# A nanobody against a bacterial isomerase

The target is bacterial 1-(5-phosphoribosyl)-5-((5-phosphoribosylamino)methylideneamino)imidazole-4-carboxamide isomerase, possibly just one domain of it.

Target sequence: MQIQEIPIQQVLLIRQQVMWPDKDLDFVKVPGDEEAIHLGLIDGGQLKSVISLFQENQSMQFRKFATLESEQGKGYGTSLLKHVFEQCSQPDIQLIWCHARVLKAKFYEKFGMKKVGEAFLKNGIEYVKMEKSRS

Starting nanobody, numbered sequentially along the chain: DVQLVESGGGLVQPGGSLRLSCAASGDSFTFNLMGWYRQAPGKQRELVATILINGISGYADSVKGRFTISRDNAKNTVYLQMNSLRPEDTAVYYCNAVRFLPTGRYDEYWGQGTLVTVSS

Predicted complex (target, then binder):
Amino acid sequence: MQIQEIPIQQVLLIRQQVMWPDKDLDFVKVPGDEEAIHLGLIDGGQLKSVISLFQENQSMQFRKFATLESEQGKGYGTSLLKHVFEQCSQPDIQLIWCHARVLKAKFYEKFGMKKVGEAFLKNGIEYVKMEKSRS
Amino acid sequence: DVQLVESGGGLVQPGGSLRLSCAASGDSFTFNLMGWYRQAPGKQRELVATILINGISGYADSVKGRFTISRDNAKNTVYLQMNSLRPEDTAVYYCNAVRFLPTGRYDEYWGQGTLVTVSS
Repeated sequence: MQIQEIPIQQVLLIRQQVMWPDKDLDFVKVPGDEEAIHLGLIDGGQLKSVISLFQENQSMQFRKFATLESEQGKGYGTSLLKHVFEQCSQPDIQLIWCHARVLKAKFYEKFGMKKVGEAFLKNGIEYVKMEKSRS
Repeated sequence: DVQLVESGGGLVQPGGSLRLSCAASGDSFTFNLMGWYRQAPGKQRELVATILINGISGYADSVKGRFTISRDNAKNTVYLQMNSLRPEDTAVYYCNAVRFLPTGRYDEYWGQGTLVTVSS
């Protein structure tokens, strides 16, 4: 297993395959993709899971965390997210956060993240901000 | 020491078809990712289609359903079948390839481009 920086077109492809298989690659772009750090987990020469990191000052947001559907349940997502938290232990990062689906919040709590503020609706789905501070 | 060479461009009427090819030379490895970009005069370069080594592929909205990307890993070659061509498909089409490095970085390679003109 190897975690590696990947080009934007690879992350777009995995986002599309996992999250919106009926949509084109333009649909799965997010603002700031060109400045983001995109990581992929590679096993057996194949890309298995992706995540995108958006740094603003000493804050790191992760978005679009996705594992190939055929490869889910094999620990790839957990391994990739663990790597992200290990990298964010460096002194220049004070906060890591995401907007998580409420139904997935317990997964992120296993990494030491906590809910912050009220849940909110986006397109009929409940989300909550989740954070982990360096302290 | 890696060169990507595009071919198959030209002049075609609206509704016509073309097949682009891009062959890699200079190295004996297989690329993790290959793809096609295009740039029309006065516009920014845009991703058209991309394909992983295992054949998983994706397309820009403007070409989905009309263009098909494929690759031959043994020949280090990527293809773009372009059907139902429109004047707005007129652009220089660039081949792109990515090789993952053991260091956790990647190398990216670009071809010189091939001109596609869709006009009566």

All structures and binding outcomes here are computed predictions, not experimental measurements.

## CDR3, CDR1 and the target's N-terminal stretch

For R105N, in CDR3, predicted binding is lower than for the starting sequence. Arg105 hydrogen-bonds through its backbone to the target's Gln4. Asparagine could in principle do the same, yet the variant cannot be placed reliably, so that contact does not explain the loss.

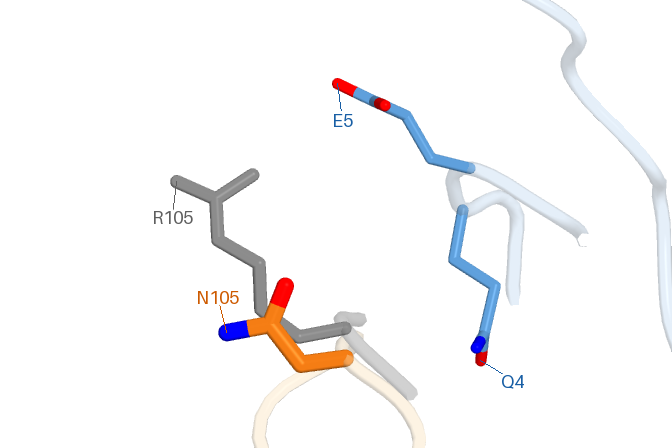
R105N beside target Gln4 and Glu5, with the old side chain in gray, the new one in orange and target residues in blue. Throughout, dashed lines are the polar contacts of just the one model drawn; some don't hold up in repeat predictions, and the text doesn't count them.

The L33Y change in CDR1 is predicted to hurt binding. Leu33 lies against Gln9 and Gln10 on a target helix, and with tyrosine the binding mode becomes uncertain. The ring is probably too large for this spot.

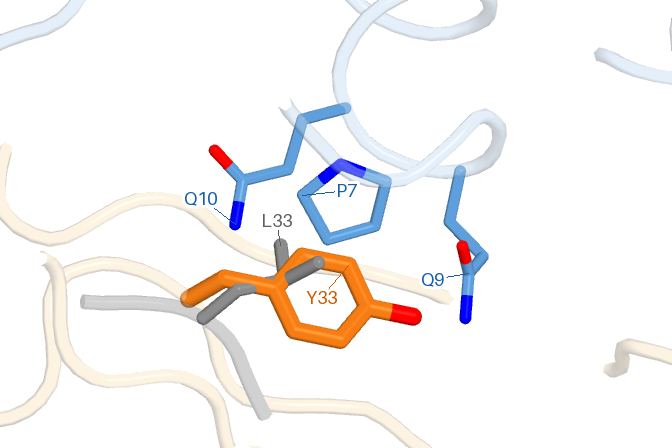
L33Y with target Pro7, Gln9 and Gln10.

With E108F, in CDR3, modelled binding moves neither up nor down. Glu108 only grazes target Gln9, whereas phenylalanine rests on both Pro7 and Gln9. The binder's Asn32 gains a hydrogen bond to the backbone of target Gly45, while its Asn96 loses one to Gln9. These shifts may cancel, and the parent sequence stays.

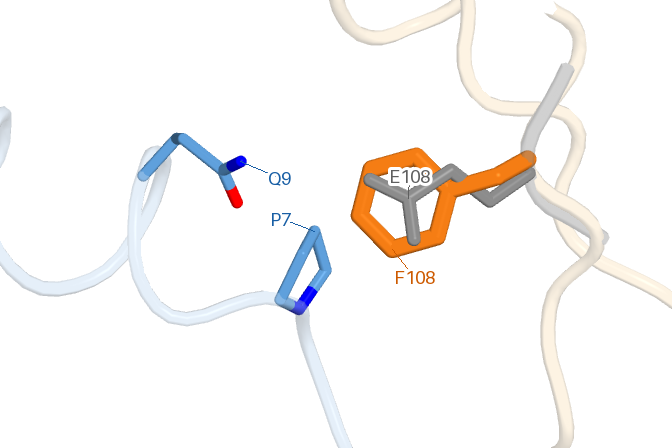
E108F with target Pro7 and Gln9.

Once I56N and F100T are made together, the predicted interaction is badly undermined. Ile56 in CDR2 covers target Leu13 and Gln17, and Phe100 in CDR3 spans Gln4, Ile6, Gln10 and Ile42. No dependable complex emerges with the smaller, polar pair, and this design cannot apportion the blame.

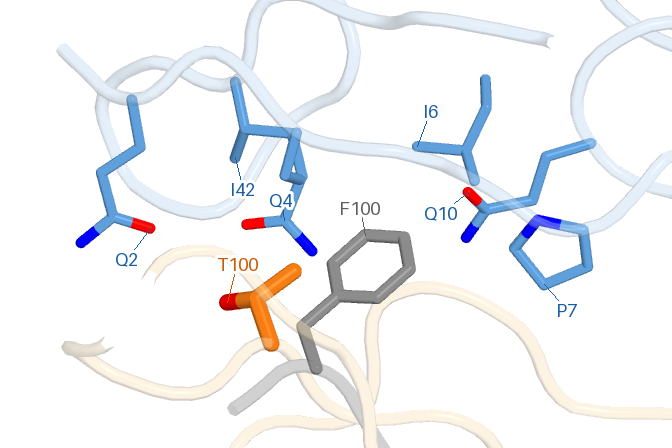
F100T with target Gln4, Ile6, Gln10 and Ile42.

After G104S, the binder is expected to hold on about as tightly as the parent sequence. Gly104 pairs backbone to backbone with target Glu5. Serine instead bonds to the backbone of Ile3 and leans on Gln4, while binder Asp61 picks up target Asp26. This looks like an even trade, and glycine is kept.

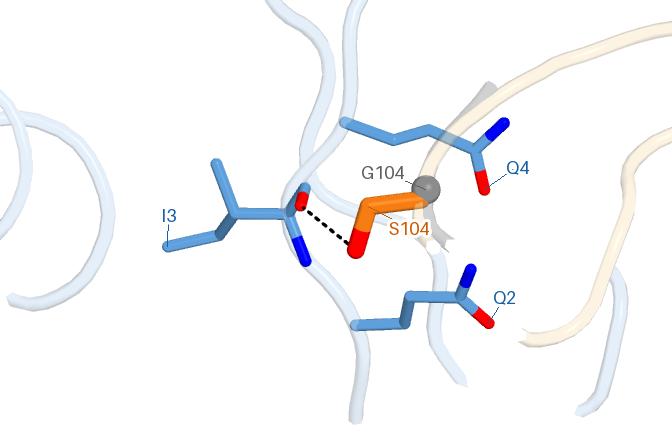
G104S with target Gln2, Ile3 and Gln4.

## CDR2 and the CDR3 tip

For N54Q, in CDR2, predicted binding is higher. Asn54 hardly reaches target Gln46. Glutamine, a methylene longer, lies against it and hydrogen-bonds to the backbone of target Leu47, and binder Ile56 now meets Leu68. The extra reach appears to outweigh what the binder gives up: Leu33 and Asn96 let go of Gln9, and Gly104 of Glu5. This design becomes the parent sequence.

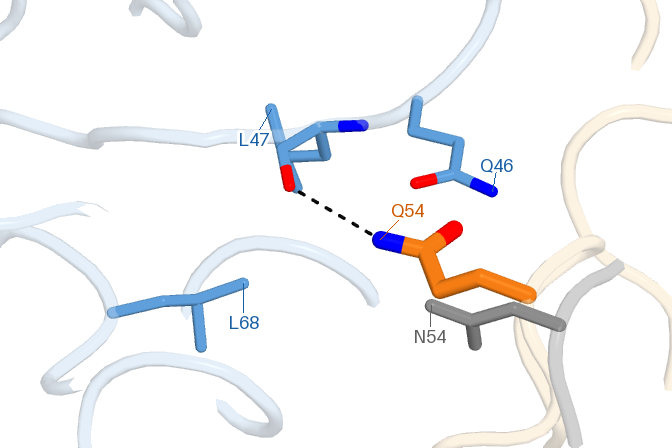
N54Q with target Gln46, Leu47 and Leu68.

The L101G change is neutral for predicted binding and is not kept. Leu101 only brushes target Gln2 and Gln4, and glycine makes no lasting contact, so the side chain seems to contribute little.

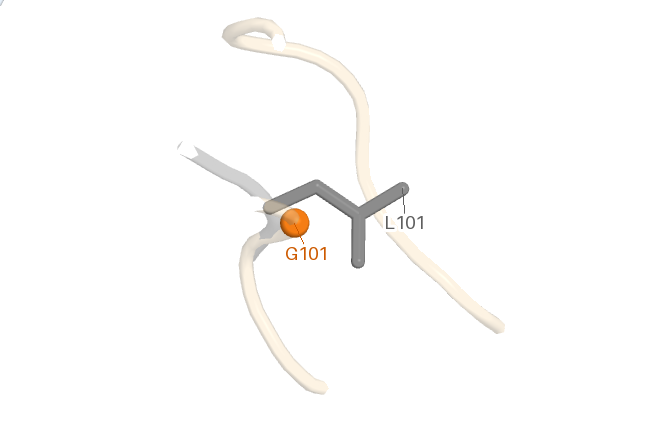
L101G, with no target residue close enough to draw.

With T50W, modelled binding drops sharply. Thr50, at the base of CDR2, sits against target Leu13, and the tryptophan variant finds no convincing placement. Leucine normally welcomes a hydrophobic partner, but there is probably no room for an indole here.

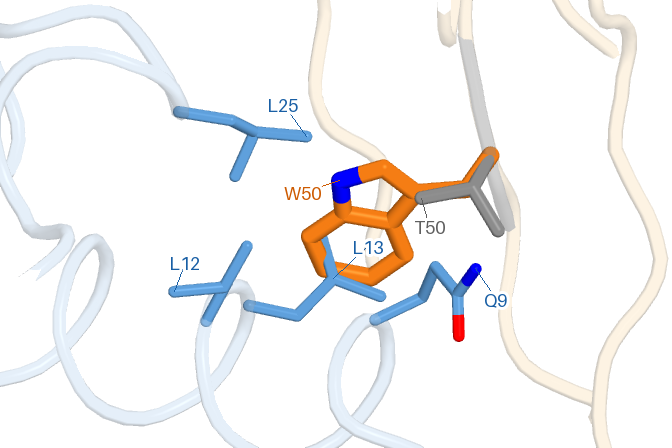
T50W laid onto the earlier design's pose, with target Gln9, Leu12, Leu13 and Leu25.

Once I56N is made alone, the predicted interaction is weakened. Ile56 bridges target Leu13, Gln17 and Leu68. Asparagine stays against Gln17 and hydrogen-bonds to it, but leaves both leucines. Losing that hydrophobic cover likely costs more than the bond returns, even though binder Leu33 regains Gln9 and Pro102 adds a backbone bond to Gln2.

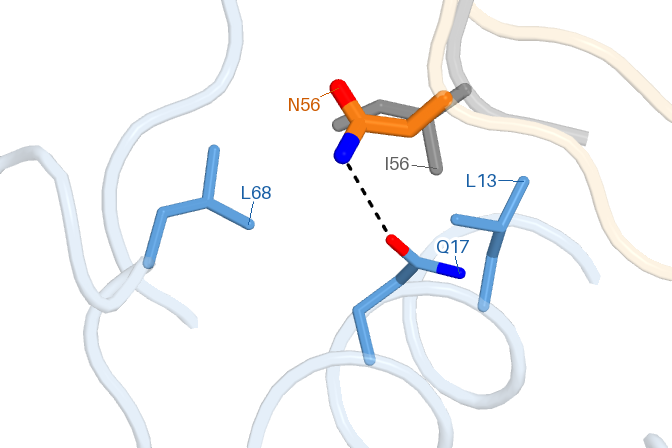
I56N with target Leu13, Gln17 and Leu68.

## Around the target's Pro7 and Ile42

After N32I and Y106W, the binder is predicted to grip far more tightly than the parent sequence. In CDR1, Asn32 merely skims target Gln10 and Gly45, whereas isoleucine settles on Gln10. In CDR3, Trp106 covers the same Glu5, Ile6 and Pro7 as the tyrosine, with a broader ring. More buried nonpolar surface is a plausible reason, though neither mutation can be credited separately.

Elsewhere, binder Leu52 reaches target Leu47 and Ser57 makes a backbone bond to Gln16. Binder Val98 leaves Pro7, and Lys64 trades its bonds to the Asp22 and Lys23 backbone for packing against Lys23. Both mutations are carried forward.

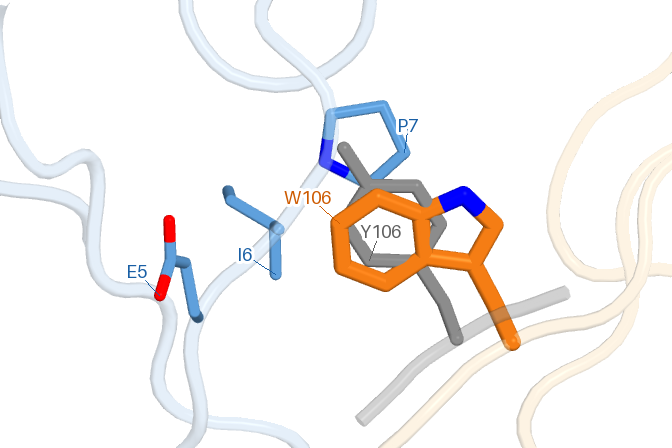
Y106W with target Glu5, Ile6 and Pro7.

For Q54L with F100S, predicted binding is much lower. Leucine lacks the amide with which Gln54 bonds to the target's Leu47 backbone, and serine lacks the ring that Phe100 lays over Gln4, Ile6 and Ile42. The model cannot settle on a complex, and either mutation could be responsible.

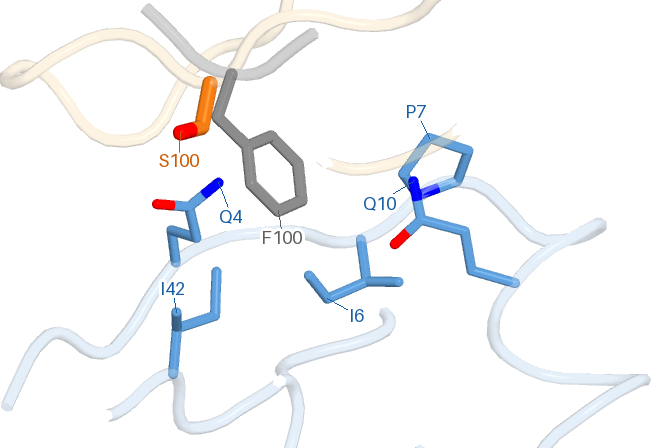
F100S with target Gln4, Ile6 and Ile42.

## CDR2 between the target's Leu25 and Leu47

The combination of S57T and G58Y is predicted to hurt binding severely. Ser57's backbone bond to target Gln16 goes, and threonine only grazes Gln17. Gly58 is barely in contact, while tyrosine presses on target Leu13, Gln16, Asp24 and Leu25 and bonds to the Leu25 backbone.

Binder Phe100 gains Pro7 and Gln10, but Ile32 and Leu52 come off Gln10 and Thr50 off Leu13. The ring may be wedging the surfaces apart, although the threonine could also contribute.

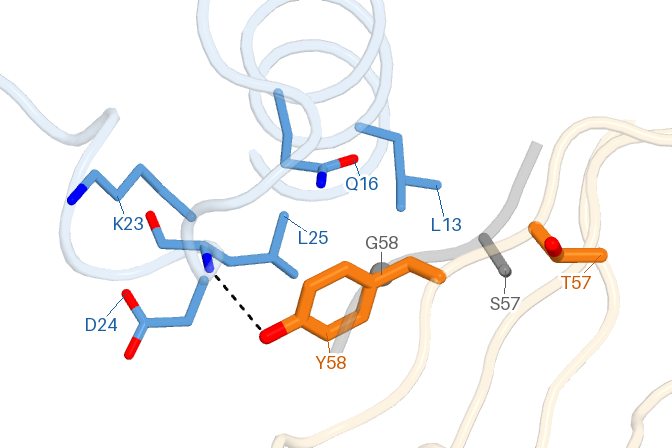
G58Y and S57T with target Leu13, Gln16, Asp24 and Leu25.

With G58I alone, modelled binding falls steeply. Gly58 lies just within reach of target Leu13, Gln16 and Leu25, and isoleucine leaves no well-defined complex. Together with the tyrosine design, this suggests that the position has little space, or needs a backbone shape that glycine allows.

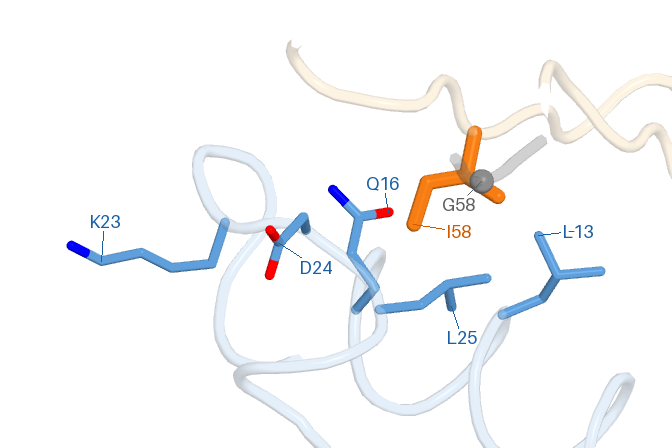
G58I with target Leu13, Gln16 and Leu25.

Once Q54N restores the original residue, the predicted interaction is greatly weakened. The binder can no longer be docked with any certainty. Asparagine keeps the amide but presumably falls short of target Gln46 and the Leu47 backbone, which fits the earlier gain from lengthening it.

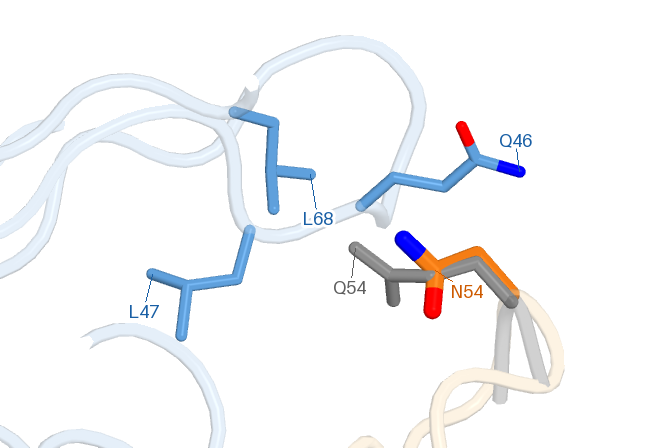
Q54N with target Gln46, Leu47 and Leu68.

## Along CDR3 and the base of CDR2

After L101I, the binder is expected to hold about as well as the parent sequence. Leucine's glancing touch on target Gln2 disappears, and binder Arg105 forms a salt bridge with Glu5, to no evident benefit. As with glycine, the side chain at 101 seems to matter little, and leucine stays.

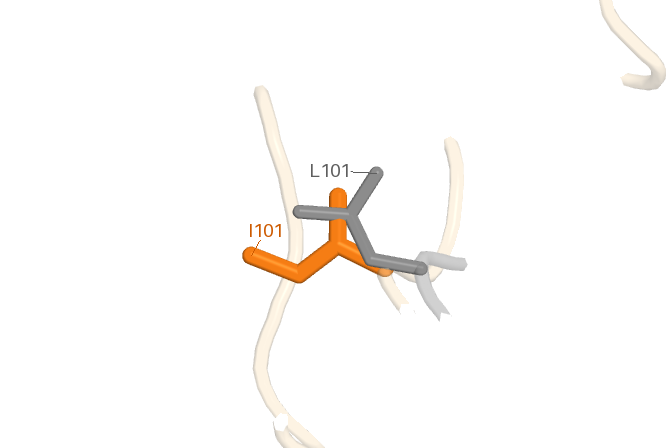
L101I, with no target residue near enough to show.

For I51V, in CDR2, predicted binding is steady. Ile51 scarcely meets target Leu13, and valine has no persistent contact, so trimming a carbon probably removes nothing the interface uses. The parent sequence is unchanged.

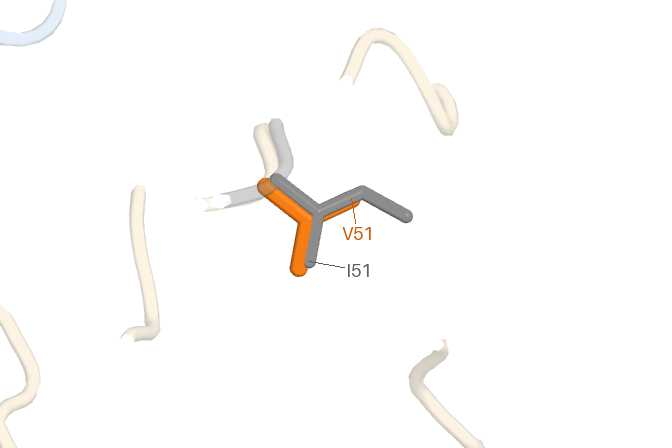
I51V, with no target residue within drawing range.

The F100N change is predicted to help binding. Phe100 lies over target Gln4, Ile6 and Ile42; asparagine keeps Ile42 and hydrogen-bonds to Gln10. Around it, binder Ile32 shifts from Gln10 to Ile42, Leu33 recovers Gln9, and the Leu101 backbone bonds to Gln4, while Thr50 leaves Leu13 and Leu52 leaves Gln10.

An amide suits the glutamine, and the smaller residue may let its neighbors close in. Threonine and serine here fared badly, perhaps for lack of reach, but each came with a second mutation. F100N joins the parent sequence.

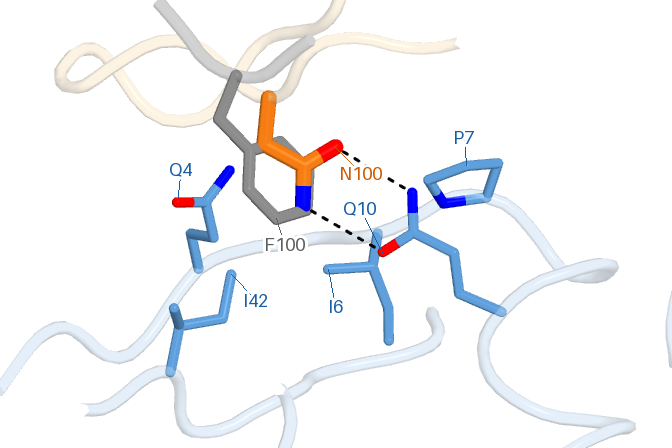
F100N with target Gln4, Ile6, Gln10 and Ile42.

With T50D, modelled binding is essentially unmoved. Thr50 by now only skims target Leu13 and Leu25. Aspartate rests against Leu13, and binder Leu52 regains Gln10. Set beside the tryptophan result, this suggests that size matters more than charge here. The mutation is not adopted.

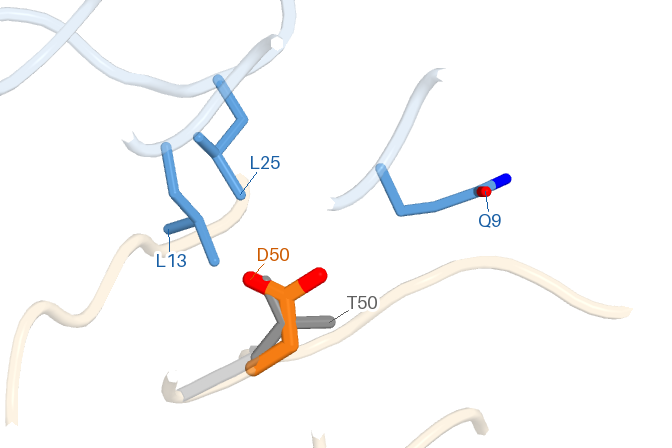
T50D with target Gln9, Leu13 and Leu25.

## What the target wants

The best design carries N32I, N54Q, F100N and Y106W. It is predicted to bind far better than the starting nanobody, with a confidently modelled interface.

Final sequence: DVQLVESGGGLVQPGGSLRLSCAASGDSFTFILMGWYRQAPGKQRELVATILIQGISGYADSVKGRFTISRDNAKNTVYLQMNSLRPEDTAVYYCNAVRNLPTGRWDEYWGQGTLVTVSS

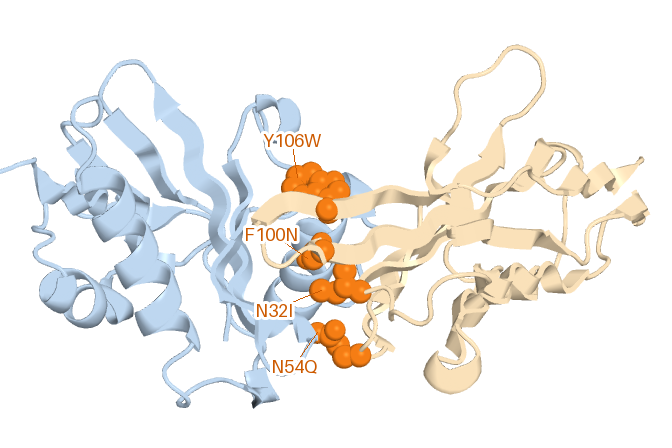
The whole final complex, with the target in pale blue, the binder in pale orange and side chains that differ from the start as orange spheres.

The predictions favor amides that reach a specific partner: binder Gln54 for target Gln46 and the Leu47 backbone, and Asn100 for Gln10. They also favor hydrophobic cover from Ile56 over target Leu13 and Leu68. Ile32 against target Ile42 and Trp106 over Glu5, Ile6 and Pro7 are supported as a pair.

In the final model, binder Leu33 and Leu52 also lie against the helix bearing Gln9 and Leu13. Backbone hydrogen bonds tie binder Ser57 to target Gln16, Tyr59 to Leu25, Leu101 to Gln4 and Pro102 to Gln2.

The predictions argue against large rings at binder positions 33 and 50, bulk in place of Gly58, and asparagine at 54, 56 or 105. Positions 51, 101, 104 and 108 tolerate the changes tried but gain nothing. Added contacts alone do not guarantee better predicted binding; this surface appears to reward side chains of the length and size that let their neighbors stay close.